Scientist: The target is the bacterial acyl-CoA thioester hydrolase YbgC: MEIRVYYEDTDAGGVVYHSNYLKYFERGRTEYLRDRGFSVGEMARRGFVFPVVHLEIDYRAPALHDDLLRVETTVLEIKKSSLTFAHQVLRISDERLLVTGIVKLACVGPGMKPKRLPEEIIQVIKE

The starting minibinder is: GSFFSEKQFKIFDKILKKAVLKNLPKNGDSFHLKLDATLKIDDDGDASFEAQAELEYNGKIIEFKVPLQ

Backbone model:
């Protein structure tokens, strides 16, 4: 997935705000599931919500205004009520790895109570 | 979105701003942030998050806690 860095993403020095990578990761997860036939909006209407419960981020180098970024997303772990993704943010112009992340999401239902992942998601992630 | 609510983003944004400001990693410096969020349900059935963060920068580890939102 490609993202252009706009001024709105950056501070006065043209560097992407550290928290904005979380939005890039979220887009990566959203498109990861869309590519496999799942809409996160439809899942929310079915009562499946995925709060972030663990996050690790390595900031190696900043993205700059007008950079074209590639966000790569993979699944590291799938459990009954959780998903763990890995994210990488690379600058396309020089293939430099800028930021990496590990994100664990809990699957919850109404009242934020743990809920089992739909079997159809488990199957497509596992092939 | 269902994968990252506006409320969670505001919590994590606050944590990242605190980590950066308090520890002053220079622009372009590398650092590692680890954040764990605990989901809590109060007596009224309302959900909230308590978060604990750990910053590693220049071989130094700094721990801090973010209040419930």
């Amino acid at each position: 997935m490609e993202i252009r860095v706009y001024y709105e993403d950056t501070d006065a020095g043209g560097v992407v705000y550290h928290s904005n990578y979380l939005k890039y990761f979220e887009r990566g997860r959203t498109e990861y599931l869309r590519d496999r036939g799942f809409s996160v909006g439809e899942m929310a209407r079915r009562g499946f919500v995925f709060p972030v419960v663990h996050l690790e981020i390595d900031y190696r180098a900043p993205a700059l205004h007008d950079d074209l970024l590639r966000v790569e997303t993979t699944v590291l772990e799938i459990k009954k009520s959780s998903l763990t993704f890995a994210h990488q943010v690379l600058r396309i112009s020089d293939e430099r790895l800028l930021v990496t992340g590990i994100v664990k999401l809990a699957c919850v239902g109404p009242g934020m109570k743990p809920k089992r992942l739909p079997e159809e998601i488990i199957q497509v992630i596992k092939e | 979105g269902s994968f990252f609510s506006e409320k969670q983003f505001k919590i994590f944004d606050k944590i990242l701003k605190k980590a950066v400001l308090k520890n002053l990693p220079k622009n372009g410096d590398s650092f590692h942030l680890k954040l764990d969020a605990t989901l809590k349900i109060d007596d009224d059935g309302d959900a909230s998050f308590e978060a604990q963060a750990e910053l590693e920068y220049n071989g130094k580890i700094i721990e801090f806690k973010v209040p419930l939102q």

Colleague: All structures and binding outcomes here are computed, not measured.

Scientist: Binder Phe3, in the first helix, touches target Arg29, Leu33, Val40 and Phe50. How does F3Y alter recognition of the target?

Colleague: Predicted recognition is essentially unchanged, so the starting design remains the reference, our best so far. Tyr3 has no lasting contact, but binder Ser5 gains a hydrogen bond to target Glu26, which may help compensate.

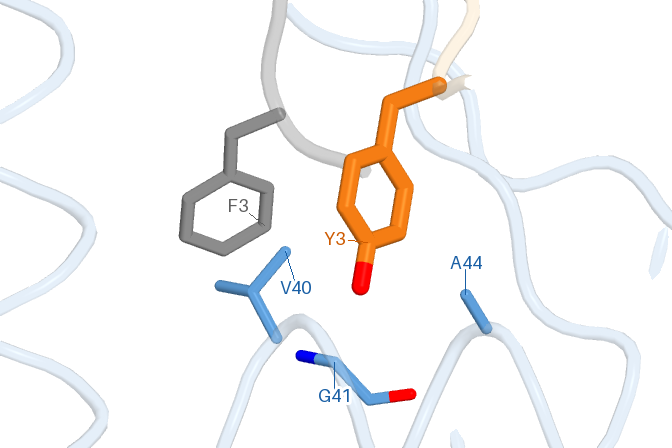
F3Y near target Val40, Gly41 and Ala44, with the old side chain overlaid in gray, the new one orange and target residues blue. Here and below, any dashes link polar atoms that lie close in one sampled model; a bond that most other predictions lack is treated as absent in the text.

Scientist: On the same helix, Phe9 rests against target Ser19 and Lys23. Which way does F9V shift affinity?

Colleague: Neither way; predicted affinity holds, and the reference stays. The smaller valine keeps only Lys23, a loss perhaps offset by binder Asn27 reaching target Val15 and Tyr17.

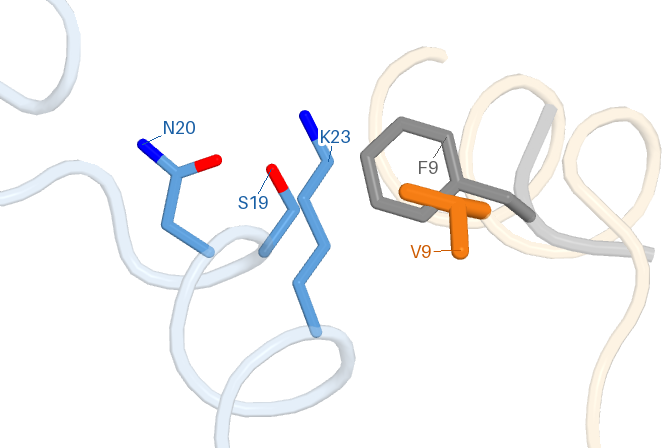
F9V beside target Ser19, Asn20 and Lys23.

Scientist: Binder Phe31, in the first strand, contacts target His18 and Tyr59. Is the interaction reinforced by F31L with the helix edits F3D and F9Q?

Colleague: No, it is predicted to be undermined. Binder Asp3 has no stable partner, Gln9 only grazes the target, and Leu31 loses target His18. Removing three aromatic rings probably costs packing, though no single edit can be blamed.

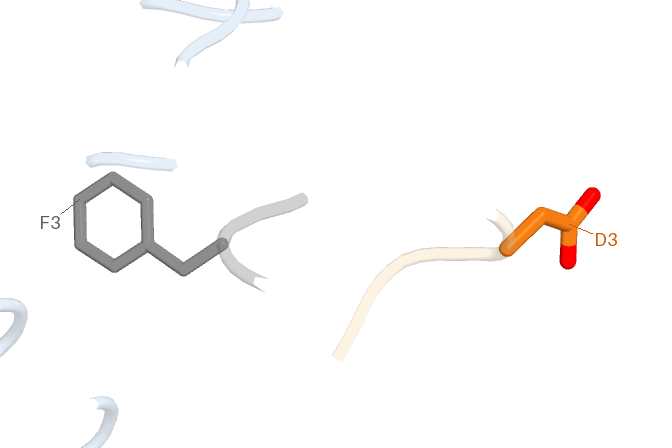
F3D, with the old binder overlaid on the new pose.

Scientist: Binder loop residue Ser30 touches target Arg60, while strand residue Ile41 skims target Gly111 and Met112. Does the S30F, I41Y variant bind more tightly than the reference?

Colleague: No, about as tightly in the predictions, so neither edit is kept. Phe30 still meets Arg60. Tyr41 hydrogen-bonds to the Met112 backbone, but binder His32 loses its bond to target Glu56, possibly an even trade.

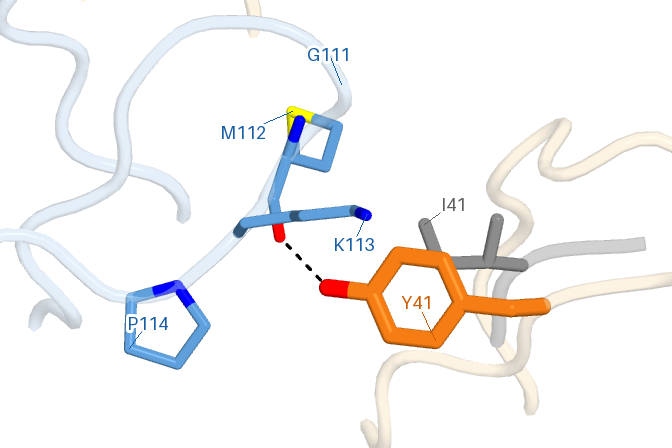
I41Y beside target Gly111, Met112, Lys113 and Pro114.

Scientist: Back to binder Phe3, against target Phe50, and Ile41, near target Met112. How do F3W and I41L alter recognition?

Colleague: Modelled recognition hardly changes, and the reference stands. Trp3 settles on nothing, and Leu41 just brushes target Gly111, suggesting that the original Phe3 contacts are dispensable.

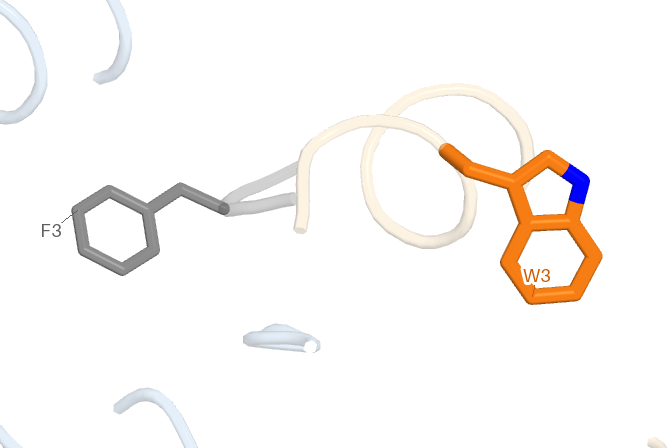
F3W, with the old binder overlaid on the new pose.

Scientist: Pro25, in the binder's loop, has no steady partner, and Leu39, in its first strand, touches target Met112. Which way do P25I and L39P shift affinity?

Colleague: Upward; predicted affinity rises greatly, and this becomes the reference. Pro39 nestles against target Pro51, Val53 and Met112, while Ile25 only grazes target His18. The compact proline ring plausibly suits that nonpolar patch, but the two edits' effects cannot be separated.

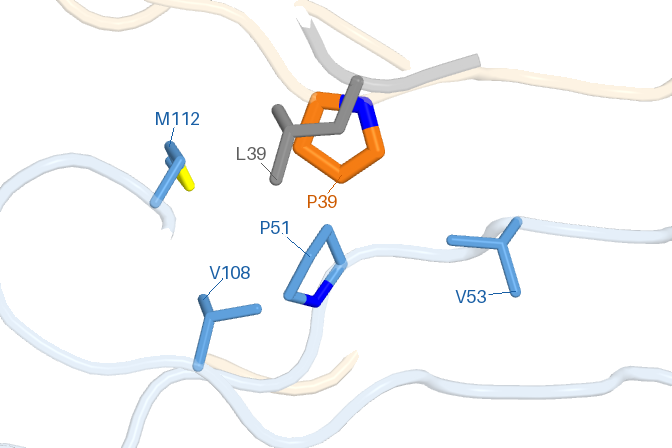
L39P among target Pro51, Val53, Val108 and Met112.

Scientist: In that strand, Leu33 pairs backbones with target Ile57, and Ile41 now lies against target Gly111 and Met112. Do L33H and I41M reinforce the interaction?

Colleague: No, they are predicted to undermine it severely. Both positions keep their contacts, so these don't explain it. Since position 41 tolerates other edits, I suspect the polar histidine fits poorly where leucine sits.

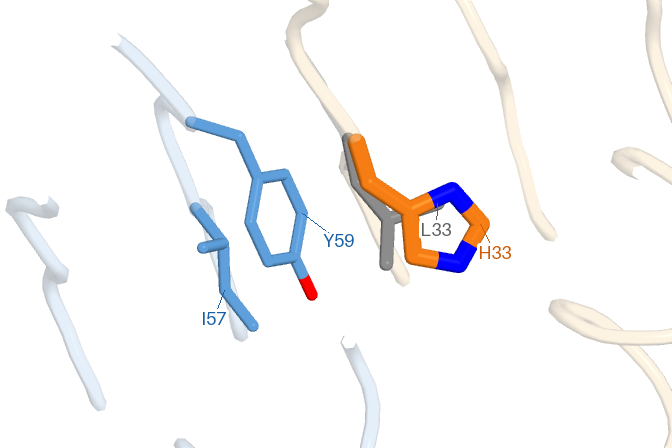
L33H beside target Ile57 and Tyr59.

Scientist: In the binder's helix, Ser5 has no steady contact and Leu16 touches target His18 and Ser19. In its strand, Ala37 pairs backbones with target Val53. Does the S5R, L16H, A37I variant bind more tightly?

Colleague: Yes, more tightly by prediction, and all three edits enter the reference. Arg5 forms a salt bridge with target Glu26, His16 hydrogen-bonds to target Tyr59, and Ile37 adds packing against target Val52 and Val53. Each matches its partner's chemistry, so any could contribute.

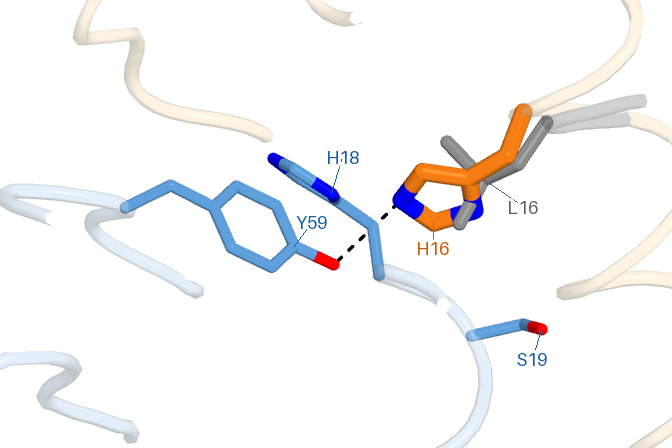
L16H beside target His18, Ser19 and Tyr59.

Scientist: From the binder's helix, Gln8 contacts target Pro51 and hydrogen-bonds to the Val52 backbone, while Asp13 hydrogen-bonds to target Ser19. How do Q8E and D13I, with L33W opposite target Ile57, alter recognition?

Colleague: Predicted recognition worsens sharply. The binder cannot be placed reliably, so its new contacts are unknown. Lost hydrogen bonding or crowding by tryptophan are only possibilities.

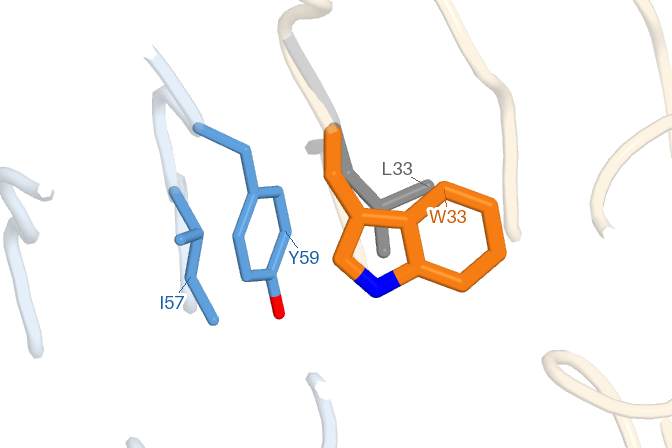
L33W with target Ile57 and Tyr59.

Scientist: Binder strand residue Asp36 hydrogen-bonds to target His54. Which way does affinity move with D36F and, again opposite target Ile57, L33I?

Colleague: Downward; computed affinity drops steeply. Ile33 keeps the backbone pairing and adds packing against Ile57. Phe36 touches His54 without the hydrogen bond, and binder His16 loses target Tyr59. Those polar losses may matter, as may isoleucine's different branching.

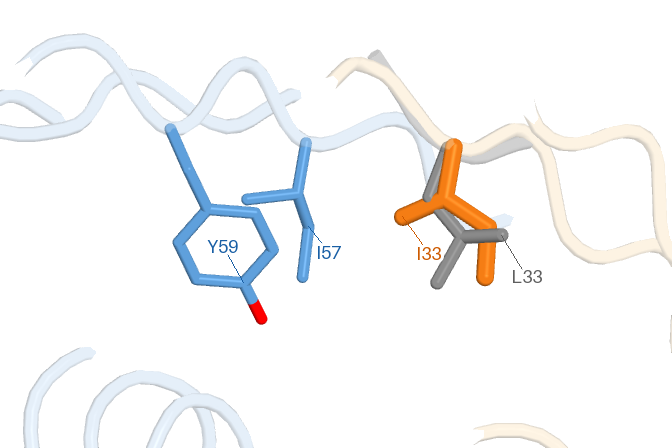
L33I beside target Ile57 and Tyr59.

Scientist: Binder Ile25 and Phe31 both now touch target His18, and Phe31 also meets target Tyr59. Is the interaction reinforced by I25L and F31R?

Colleague: No, it is expected to be much weaker. Arg31 holds on to Tyr59, but neither new residue keeps His18. A flexible, charged chain probably replaces the flat ring poorly, though the loop edit may share responsibility.

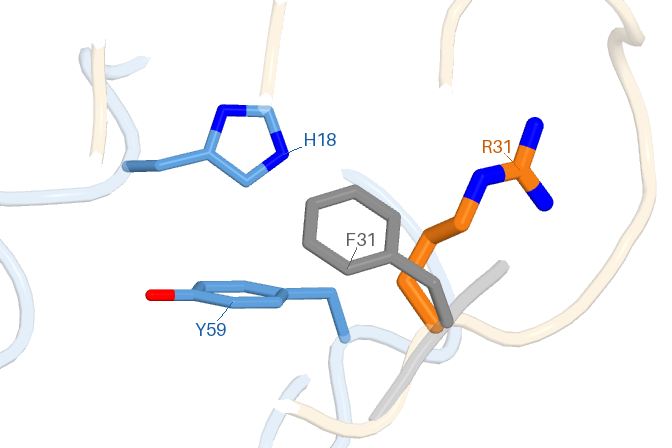
F31R beside target His18 and Tyr59.

Scientist: Midway along the binder's strand, Leu35 leans on target Leu55, and its backbone bonds to that residue and target His54. Does the L35A variant bind more tightly than the reference?

Colleague: Yes, it is predicted to bind more tightly and becomes the reference. Ala35 gives up the packing but keeps both bonds, while binder Asn27 gains target Asp11, Val15 and Tyr17. A smaller side chain may let the strand and loop settle more favorably.

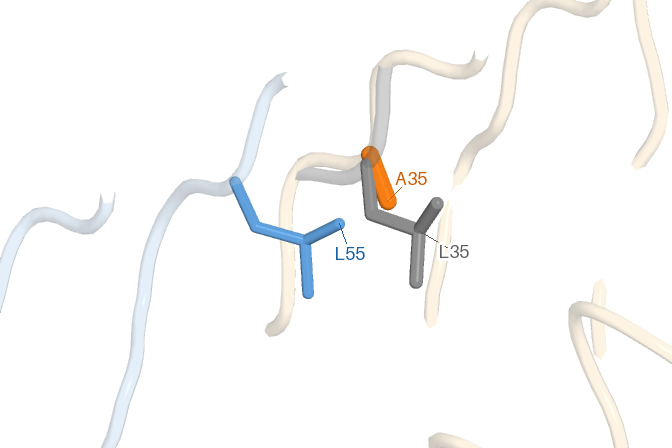
L35A beside target Leu55.

Scientist: Binder helix residue Val20 skims target His18, loop residue Gly28 skims target Val15, His18 and Pro62, and Asp36 bonds to target His54. How do V20H, G28S and D36E alter recognition?

Colleague: Predicted recognition is much the same, so none is carried forward. His20 hydrogen-bonds to His18, Ser28 stays peripheral, and Glu36 preserves the His54 bond. Binder Ala35 loses its own bond to His54, so gains and losses may cancel.

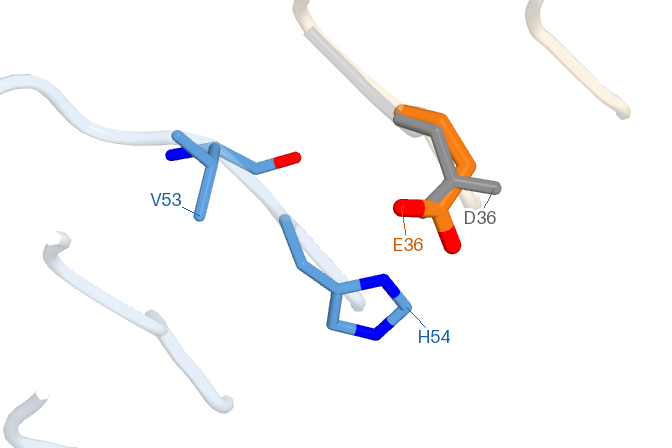
D36E beside target Val53 and His54.

Scientist: Take binder Phe31 alone, lying against target His18 and Tyr59. Which way does F31A shift affinity?

Colleague: Downward; predicted affinity falls a long way. Ala31 retains the backbone bond to Tyr59 but loses the packing against both rings. This isolated edit suggests that the aromatic side chain is an anchor, consistent with the leucine and arginine trials.

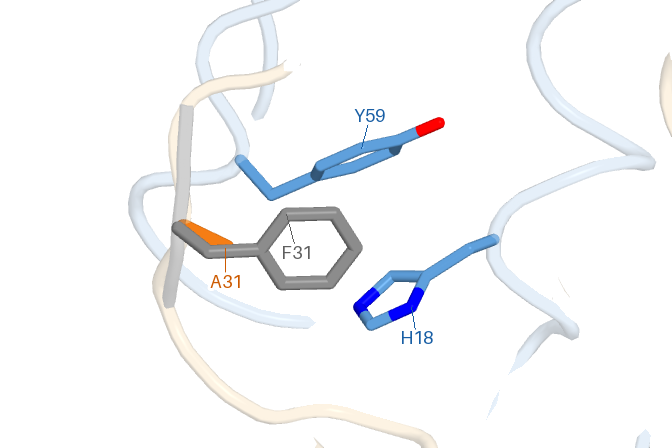
F31A beside target His18 and Tyr59.

Scientist: Its neighbor His32 touches target Ile57 and hydrogen-bonds to that residue's backbone. Does H32R reinforce the interaction?

Colleague: No, the modelled interaction is left about as is, and the reference stays. Arg32 moves to target Asp58 without forming a salt bridge, apparently exchanging one modest contact for another.

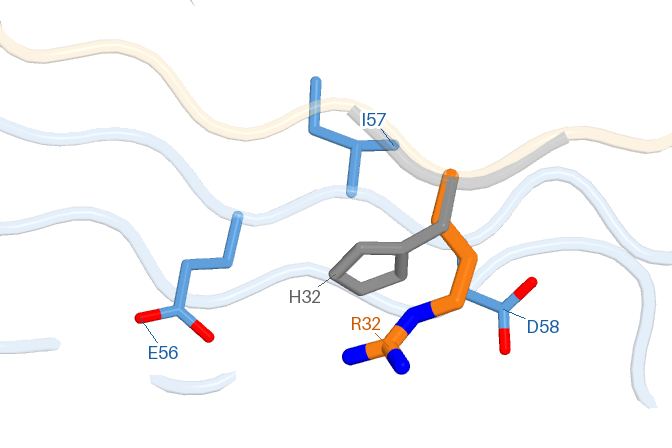
H32R beside target Glu56, Ile57 and Asp58.

Scientist: Binder Ile41 still sits against target Gly111 and Met112. Does the I41A variant bind more tightly?

Colleague: No, about as tightly by prediction, and the edit is not kept. Ala41 retains only Gly111, so bulk seems unnecessary at this end of the strand.

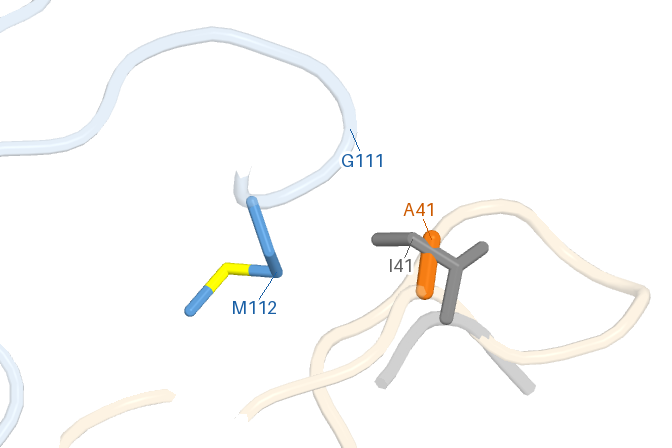
I41A beside target Gly111 and Met112.

Scientist: Which design is best overall?

Colleague: The one carrying S5R, L16H, P25I, L35A, A37I and L39P. It has a confidently modelled interface and is predicted to bind far better than the start: GSFFREKQFKIFDKIHKKAVLKNLIKNGDSFHLKADITPKIDDDGDASFEAQAELEYNGKIIEFKVPLQ

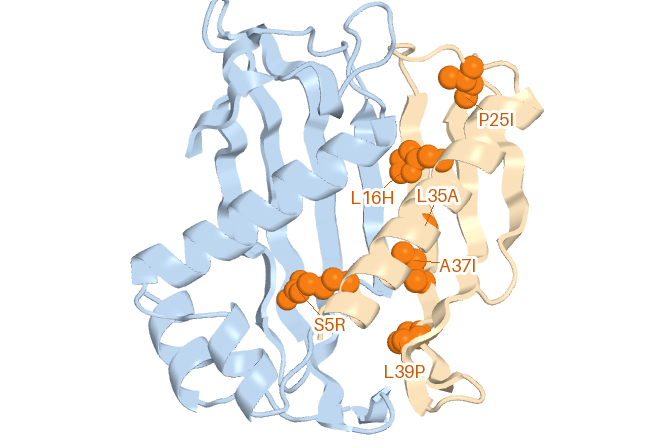
The final complex, with the target pale blue, the binder pale orange and the changed side chains as orange spheres.

Scientist: What does this target want from a binder?

Colleague: The predictions favor a strand whose positions 31, 33, 35 and 37 pair backbones with target Tyr59, Ile57, Leu55 and Val53. Single edits support an aromatic ring at binder position 31 and a small side chain at 35. Combined edits suggest nonpolar Ile37 and Pro39 around target Val53, and an acidic residue at 36 facing target His54.

On the binder's helix, the favored design sets Phe9 and Phe12 against target Leu22, though valine is tolerated at 9. Its polar Arg5, Gln8, Asp13 and His16 meet target Glu26, the Val52 backbone, Ser19 and Tyr59, respectively. Binder positions 3, 32 and 41 look permissive.

The predictions disfavor removing the ring of binder Phe31. They also caution against replacing binder Leu33, since every variant doing so fares far worse, although always alongside other edits.